Antibody changes at the surface of HesB

The surface this antibody Fv covers is made of several strands, a loop joining two of them, and one face of a nearby helix. It belongs to the Fe-S cluster assembly protein HesB from Actinomycetes. Every structure and binding outcome here is computed, not measured.

Target sequence: MLQLTENATTIVRSISEQSQGAGLRLASNAEPDGALSAALVPTAEAEDQVIEQEGARVFLDQGAAAELDDKILDAGMDASGNVQFGISQQG

Starting Fv: VH: QVQLVQSGAEVKKPGASVKVSCKAFGYSFELFATHWVRQAPGQGLEWVGWILPFNGITRYAQKFQGRVTMTRDTSISTAYMELSRLRSDDTAVYYCARPPPKFGPEGASWGQGTMVTVSS VL: DIQMTQSPSSVSASVGDRVTIACQASQYVEGEYNWYQQRPGKAPQLLIYKYDILESGVPSRFSGSGSGTDFTLTINSLQPEDFATYYCQQIDLNRATFGGGTKLEIK

Folding the sequences together gives this model.
Amino acid sequence: MLQLTENATTIVRSISEQSQGAGLRLASNAEPDGALSAALVPTAEAEDQVIEQEGARVFLDQGAAAELDDKILDAGMDASGNVQFGISQQG
Amino acid sequence: QVQLVQSGAEVKKPGASVKVSCKAFGYSFELFATHWVRQAPGQGLEWVGWILPFNGITRYAQKFQGRVTMTRDTSISTAYMELSRLRSDDTAVYYCARPPPKFGPEGASWGQGTMVTVSS
Amino acid sequence: DIQMTQSPSSVSASVGDRVTIACQASQYVEGEYNWYQQRPGKAPQLLIYKYDILESGVPSRFSGSGSGTDFTLTINSLQPEDFATYYCQQIDLNRATFGGGTKLEIK
């Protein structure tokens, strides 16, 4: 199961608090090299795996759920100060 | 729709302070930095700084260190820029802006600008 | 601090002309290198980011090129709405710096 760092949990909780059902969606379907896409969504899609950690909601499509089962989601900032997400291996 | 709406024009005397507000609409205010950029009459653009609302982290241009304070109120999706010890060369239009994000609603967005005039 | 040297400071051109504006950073810092358009009386708008990627809705007559500290904005087949001031920008977590601007005027 994908795990979230404290930073990622805090940030995604902020997204989830904006509306009922909202969260961060990670998807690998349609990506030609297995790369992940990330989007803020108002609700999960019907077949998404839902991960809920301390009020943070993350939604994974089937491909992402399989690929990220042994991974950690972290968060940081880009050059403009916007939030960015990253993936790493669990211990 | 992404929109930034700023407070109205201000006239100040030298030595005073001014606080400009910037209310955000149409995006997750907490996750995107709010930048402040000013433009003196007939002059170019000058970056003042940014604030990231979810944790309050700020970065200020060196020129403004010690005179600028950026804050936010996440409950009303509003960023603030306060500039103290005003002098006549602080007369400018002050813009807030969201830089283009990698996720969420697309596109950079700028507020309409707030004219701050510093005169005796 | 980074200095952004933008040239020329003004250009007089006709509709249909090709215009090129250059920008040079005093040093390279990892970050983004962008172009903004500002029409008279309006807020600036992002035109190109990361040297050469057009912002959504920007006409294809605009293009960017370059890398490192040297980059350019080109407008092919100038249109009446393109008469504006253009600014280059470097941005990273610690700073953003604009060039001095290029005023594009109708001949």
């Amino acid at each position: 199961m994908l795990q979230l760092t404290e930073n990622a949990t805090t940030i995604v909780r902020s997204i989830s608090e904006q509306s009922q059902g909202a969260g961060l969606r990670l998807a690998s379907n349609a990506e030609p090299d297995g790369a992940l896409s990330a989007a803020l969504v108002p609700t999960a899609e019907a077949e998404d795996q839902v991960i809920e950690q301390e009020g943070a909601r993350v939604f994974l499509d089937q491909g992402a759920a399989a690929e990220l089962d042994d991974k950690i989601l972290d968060a940081g900032m880009d050059a403009s100060g916007n939030v960015q997400f990253g993936i790493s291996q669990q211990g | 729709q992404v929109q930034l709406v700023q407070s109205g024009a201000e006239v100040k005397k030298p030595g005073a302070s001014v606080k400009v507000s910037c209310k955000a609409f149409g995006y997750s205010f907490e996750l995107f930095a709010t930048h402040w950029v000013r433009q003196a009459p007939g002059q170019g653009l000058e970056w003042v700084g940014w604030i990231l609302p979810f944790n309050g982290i700020t970065r200020y241009a060196q020129k403004f260190q010690g005179r600028v304070t950026m804050t936010r109120d996440t409950s009303i999706s509003t960023a603030y820029m306060e500039l103290s010890r005003l002098r006549s060369d602080d007369t400018a239009v002050y813009y807030c802006a969201r830089p283009p994000p990698k996720f969420g609603p697309e596109g950079a967005s700028w507020g309409q600008g707030t004219m701050v005039t510093v005169s005796s | 601090d980074i200095q952004m040297t933008q040239s020329p400071s003004s250009v007089s051109a006709s509709v249909g002309d090709r215009v090129t504006i250059a920008c040079q950073a005093s040093q390279y810092v990892e970050g983004e290198y962008n172009w903004y358009q500002q029409r008279p009386g309006k807020a600036p708008q992002l035109l190109i980011y990361k040297y050469d990627i057009l912002e959504s809705g920007v006409p294809s007559r605009f293009s960017g090129s370059g890398s490192g500290t040297d980059f350019t904005l080109t407008i092919n087949s100038l249109q009446p709405e393109d008469f504006a001031t253009y600014y280059c920008q470097q941005i990273d977590l610690n700073r953003a710096t604009f060039g001095g601007g290029t005023k594009l005027e109708i001949k």

Numbering is sequential along each chain, not by an antibody scheme. Antibody residues are marked VH or VL, and unmarked numbered residues are the target's. Each candidate is made from, and compared with, the best design so far, called the parent.

1. What does VH Glu30 to Asn do? In CDR-H1, the glutamate hydrogen-bonds to Ser14 on the target helix. Prediction: binding is about the same, and the parent stays. The asparagine has no steady partner, which suggests that this hydrogen bond contributes little.

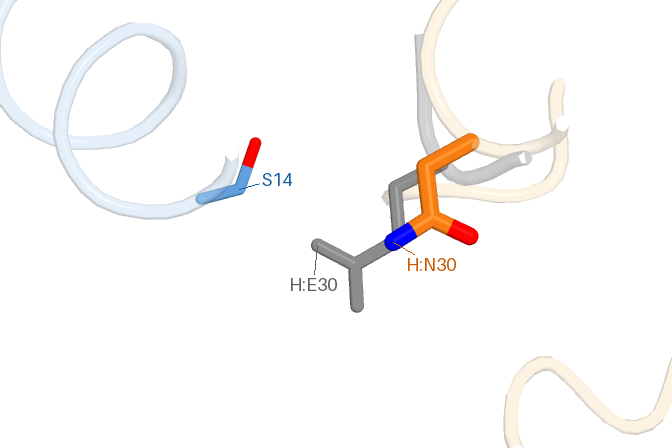
VH Glu30 to Asn beside Ser14, with the old side chain gray, the new one orange and target residues blue. These views use one predicted model apiece and draw its polar contacts as dashes; the discussion ignores those that don't recur across predictions.

2. How does VH Leu52 to Asp fare? This CDR-H2 leucine rests against Met77. Prediction: the candidate binds more weakly and is dropped. It cannot be placed reliably on the target, so its contacts are unknown. A charged carboxylate is probably a poor partner for the nonpolar methionine.

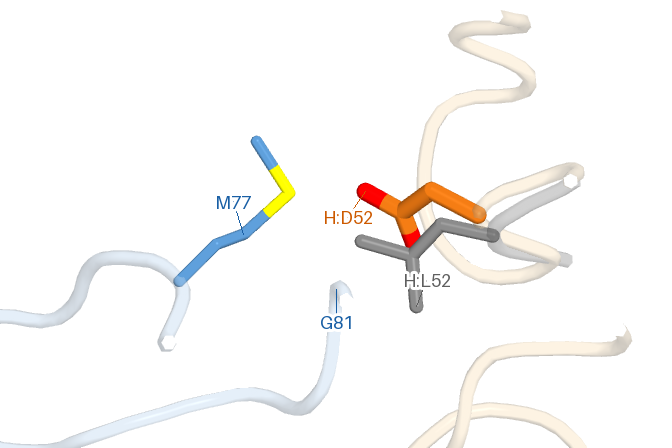
VH Leu52 to Asp, overlaid on the parent's pose near Met77 and Gly81.

3. What follows from VH Leu31 to Ala? The CDR-H1 leucine sits among Ile11, Ile15, Leu40 and Val83, and its backbone hydrogen-bonds to that of Val83. Prediction: the modelled interface deteriorates, so the leucine stays. No dependable pose emerges. Alanine could still make the backbone bond, but its methyl group is likely too small to fill this hydrophobic patch.

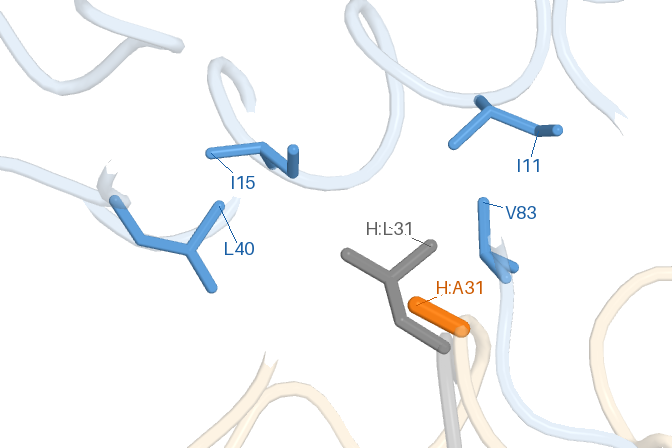
VH Leu31 to Ala, overlaid on the parent's pose among Ile11, Ile15, Leu40 and Val83.

4. What happens with VH Phe54 to Leu and VH Gly104 to Pro? The CDR-H2 phenylalanine contacts Ile11 and Val83, while the CDR-H3 glycine only grazes Leu40. Prediction: this candidate binds more tightly and becomes the parent. The leucine lies against Ser14 and Ile15, and the proline has no steady contact. VH Glu30 now packs against Leu40 and VH His35 against Ser80, while VL Leu93 leaves Asp78. Leucine may fit the helix better, or proline may stiffen its loop, but their effects cannot be separated.

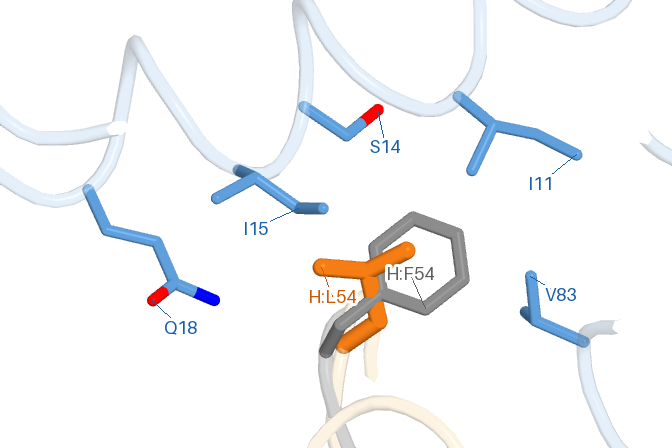
VH Phe54 to Leu near Ile11, Ser14, Ile15 and Val83, with the parent overlaid on the candidate's pose.

5. What about VH Pro101 to Gly with VL Asp92 to Asn? The CDR-H3 proline brushes Asp78 and Asn82, and the CDR-L3 aspartate brushes Ala79. Prediction: the modelled interface holds about level, and neither change is kept. The glycine just reaches Asn82 and the asparagine just reaches Ala79. VH Pro100 gains a backbone hydrogen bond to Asn82, apparently with no net benefit here.

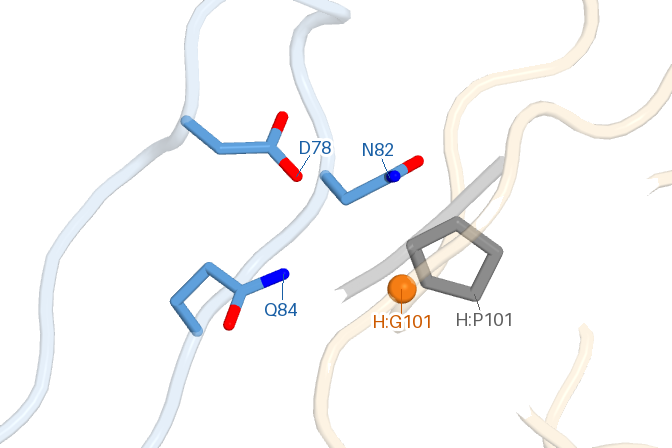
VH Pro101 to Gly near Asp78, Asn82 and Gln84.

6. How do VH Gly56 to Asn and VH Lys102 to Ser work together? The CDR-H2 glycine has no steady target contact, and the CDR-H3 lysine only skims Gln84. Prediction: the candidate binds more weakly, leaving the parent in place. Its pose is uncertain, and the sparse original contacts do not explain the loss.

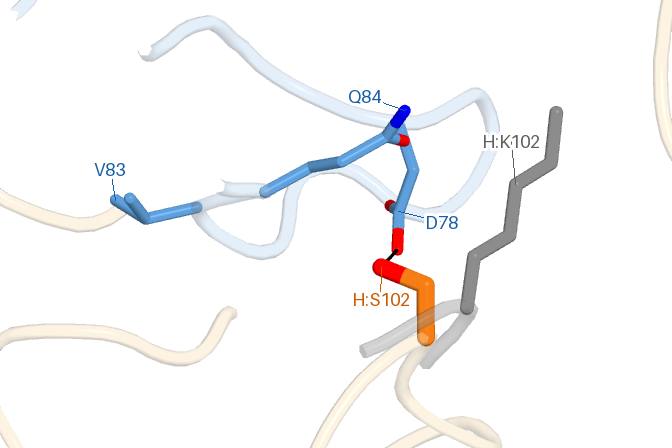
VH Lys102 to Ser near Asp78, Val83 and Gln84.

7. What does VH Pro101 to Ser do alone? The proline still makes only glancing contact with Asp78 and Asn82. Prediction: the modelled interface improves, and the serine is carried forward. It packs against Asn82, and VH Pro100 gains its backbone bond to that residue. Meanwhile, VH Phe32 loses its packing on Asn82, and VL Glu32 comes near the like-charged Asp78. Candidate 5 gained the same backbone bond without improving, so serine's own contact may matter more than simply removing proline.

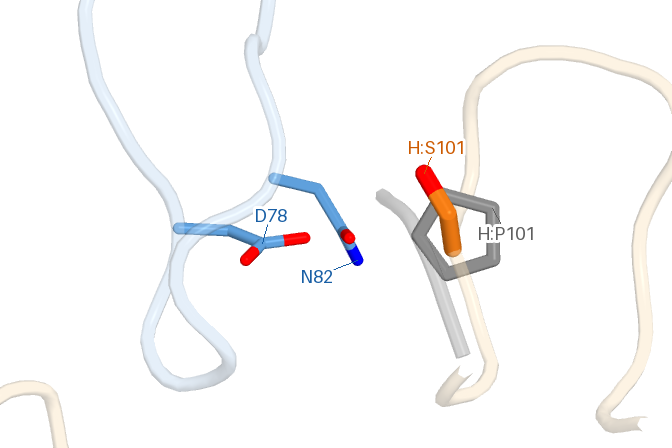
VH Pro101 to Ser beside Asp78 and Asn82.

8. What comes of VH Phe103 to Asp with VL Ile91 to Val? The CDR-H3 phenylalanine lies on Ala38 and Phe85, and the CDR-L3 isoleucine on Ser80. Prediction: the candidate binds more tightly, so both changes pass to the new parent. The aspartate hydrogen-bonds to Gln84, the valine keeps the Ser80 contact, and VH Phe32 returns to Asn82. The polar bond may offset the lost ring, or the smaller valine may let the target loop settle. Neither change is tested alone.

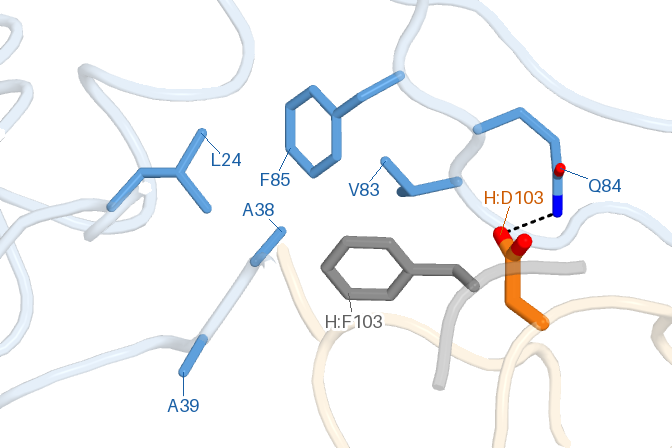
VH Phe103 to Asp near Ala38, Gln84 and Phe85.

9. Where do VH Lys102 to Glu and VH Asp103 to Phe lead? The lysine now has no steady contact, while the aspartate bonds to Gln84. Prediction: the modelled interface improves, and this candidate becomes the parent. The glutamate only grazes Gln84, but the restored phenylalanine contacts Leu36, Ser37, Ala38, Phe85 and Ile87, and pairs its backbone with that of Phe85. VH Pro104 gains Ala38, and VH Ser28 both packs against Leu40 and bonds to its backbone. VH Leu54 leaves Ser14, and VL Glu32 loses a hydrogen bond to Ser80. The ring covers more surface than it did before candidate 8, so its value probably depends on the residues around it.

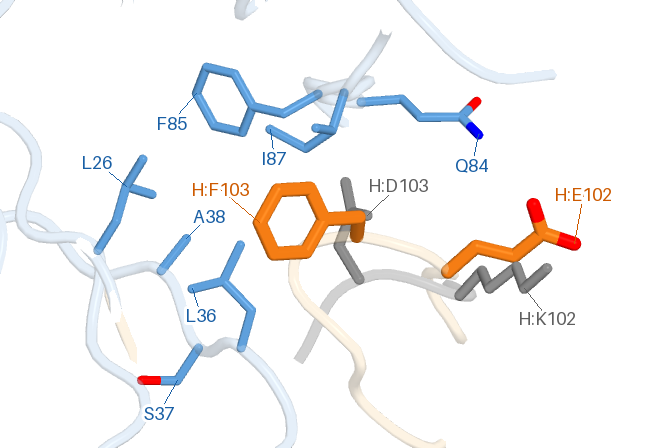
VH Asp103 to Phe and VH Lys102 to Glu near Leu36, Ala38, Gln84, Phe85 and Ile87, with the parent overlaid on the candidate's pose.

10. How does CDR-H1 respond to VH Glu30 to Asp and VH Phe32 to Asn? The glutamate leans on Leu40 and the phenylalanine on Asn82. Prediction: the candidate binds far more weakly and is set aside. The aspartate keeps Leu40 and bonds to Gln18, but the asparagine scarcely reaches Asn82, though VH Ser101 gains packing there. VH Ser28 loses Leu40, and VH Leu31 loses Phe85. The shorter side chains may together unsettle the whole loop.

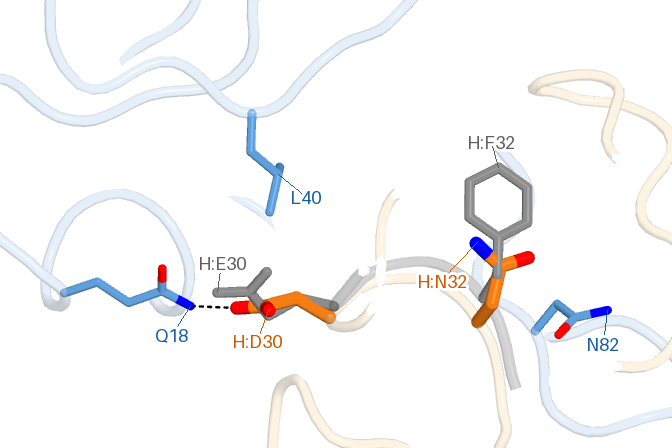
VH Glu30 to Asp and VH Phe32 to Asn near Gln18, Leu40 and Asn82.

11. What is the effect of VH Ser28 to Phe with VL Gly31 to Trp? The CDR-H1 serine touches Leu40 and bonds to its backbone, while the CDR-L1 glycine brushes Ala79. Prediction: the modelled interface deteriorates sharply, and the parent stays. The phenylalanine contacts Ile15 and Leu40 but lacks the hydrogen bond, and the tryptophan meets Ala79. VH Leu31 trades Phe85 for Ile15, VH Leu54 loses Ile15, and VH Phe103 loses Ser37. The bulky rings seem to make their contacts at the expense of the existing fit.

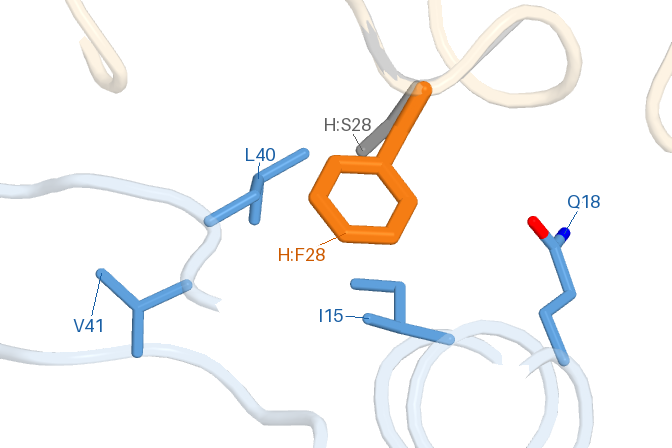
VH Ser28 to Phe near Ile15, Gln18, Leu40 and Val41, with the parent overlaid on the candidate's pose.

12. What do VH Pro104 to Met and VL Leu93 to Asn bring? The proline sits on Ala38 and Phe85. The CDR-L3 leucine contacts Met77 and Ala79, with a backbone-to-backbone bond to the latter. Prediction: this pair binds much more weakly and is not kept. Neither new residue holds a steady contact. VL Asn94 bonds to the backbones of Asp78 and Ala79, but VH Leu31 loses Phe85, and VH Phe103 loses both Ile87 and its bond to Phe85. Loosening two parts of the site at once is the likely cost.

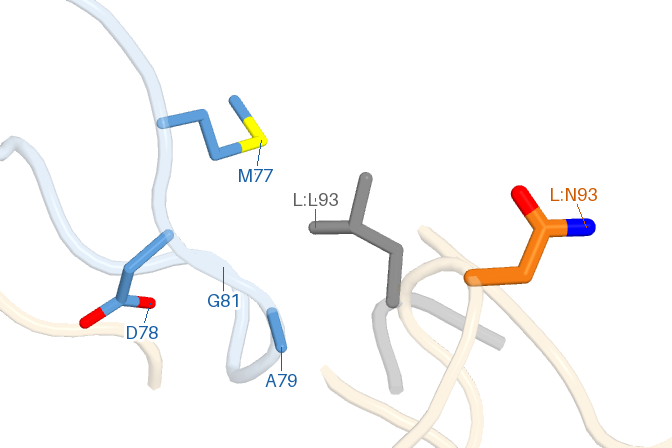
VL Leu93 to Asn near Met77, Asp78, Ala79 and Gly81.

13. How does VH Leu52 to Tyr compare? In this parent, the leucine rests on Val83. Prediction: the modelled interface deteriorates greatly, so leucine remains. There is no trustworthy pose to inspect. Taken with the aspartate in candidate 2, the result suggests that this position suits a medium-sized nonpolar side chain.

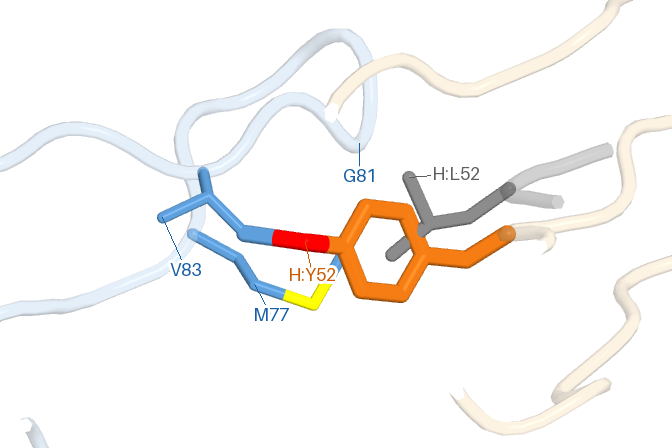
VH Leu52 to Tyr near Met77, Gly81 and Val83.

14. What happens in CDR-H3 with VH Pro100 to Asn and VH Glu102 to Gly? The proline's backbone bonds to Asn82, and the glutamate lightly touches Gln84. Prediction: the candidate binds far more weakly and is dropped. The asparagine keeps the backbone bond, and the glycine has no steady contact. In CDR-H1, VH Ser28 loses its bond to Leu40, VH Leu31 loses Phe85, and VH Phe32 loses Asn82. A more flexible CDR-H3 may give the neighboring loop less support.

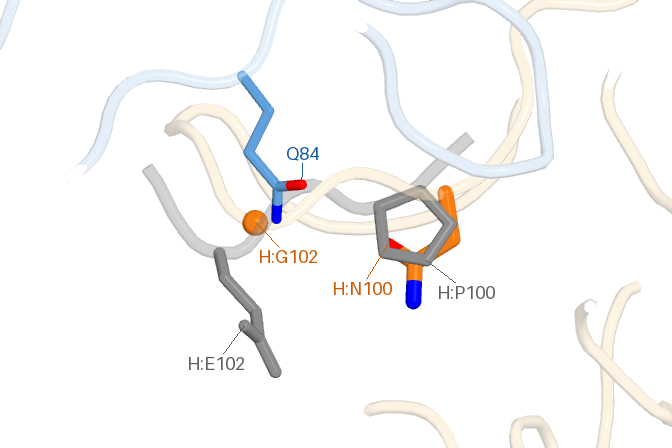
VH Pro100 to Asn and VH Glu102 to Gly, shown with Gln84.

15. What results from VH Phe32 to Asn with VL Leu93 to Asn? The phenylalanine lies against Asn82, while the leucine touches Met77 and Ala79 and bonds to the latter's backbone. Prediction: the modelled interface deteriorates steeply, and the parent stands. VH Asn32 hardly meets Asn82, and VL Asn93 has no steady partner. VH Leu54 regains Ser14, but VH Ser28 loses Leu40 and VH Leu31 loses Phe85. Small polar residues probably cannot replace this packing around the target loop, although neither change is ever tested alone.

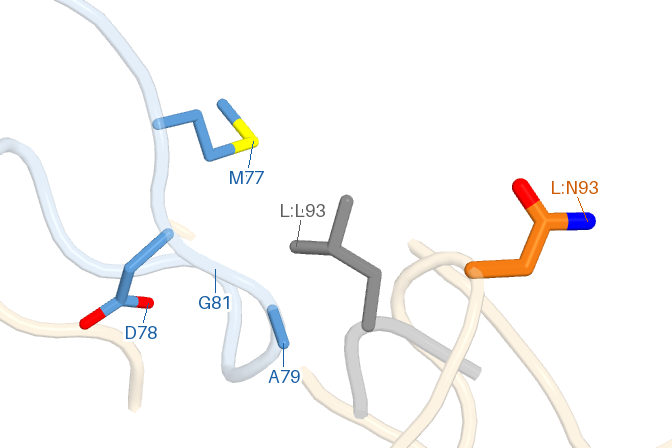
VL Leu93 to Asn, shown with Met77, Asp78, Ala79 and Gly81.

The best design overall is candidate 9, which is predicted to bind far more tightly than the start and has a confidently modelled interface. It carries VH Phe54 to Leu, VH Pro101 to Ser, VH Lys102 to Glu, VH Gly104 to Pro and VL Ile91 to Val.

Final Fv: VH: QVQLVQSGAEVKKPGASVKVSCKAFGYSFELFATHWVRQAPGQGLEWVGWILPLNGITRYAQKFQGRVTMTRDTSISTAYMELSRLRSDDTAVYYCARPPSEFPPEGASWGQGTMVTVSS VL: DIQMTQSPSSVSASVGDRVTIACQASQYVEGEYNWYQQRPGKAPQLLIYKYDILESGVPSRFSGSGSGTDFTLTINSLQPEDFATYYCQQVDLNRATFGGGTKLEIK

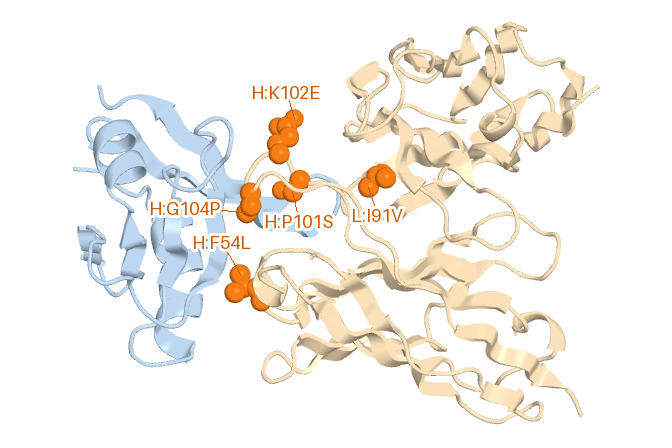
The final complex, with the target pale blue, the antibody pale orange and side chains that differ from the start as orange spheres.

Against this surface, the predictions favor hydrophobic side chains at positions that also pair with the target's backbone: VH Leu31 at Val83, VH Phe103 at Phe85 and VL Leu93 at Ala79. Aspartate is also workable at VH 103, where it bonds to Gln84, but the best design has the ring spread across the strands. The Ser80 to Asn82 stretch is held by hydrogen bonds from VH Ala33, VH His35 and VH Pro100, with packing from VH Phe32, VH Trp50, VH Pro99 and VL Val91.

Around those anchors, the predictions favor leucine at VH 52 and serine at VH 101. On the less direct evidence of paired changes, they also favor serine at VH 28, leucine at VH 54 and proline at VH 100 and VH 104. They disfavor alanine at VH 31 and either an acid or a large ring at VH 52. Paired changes also warn against asparagine at VH 32 or VL 93, and against bulky aromatics at VH 28 and VL 31 together.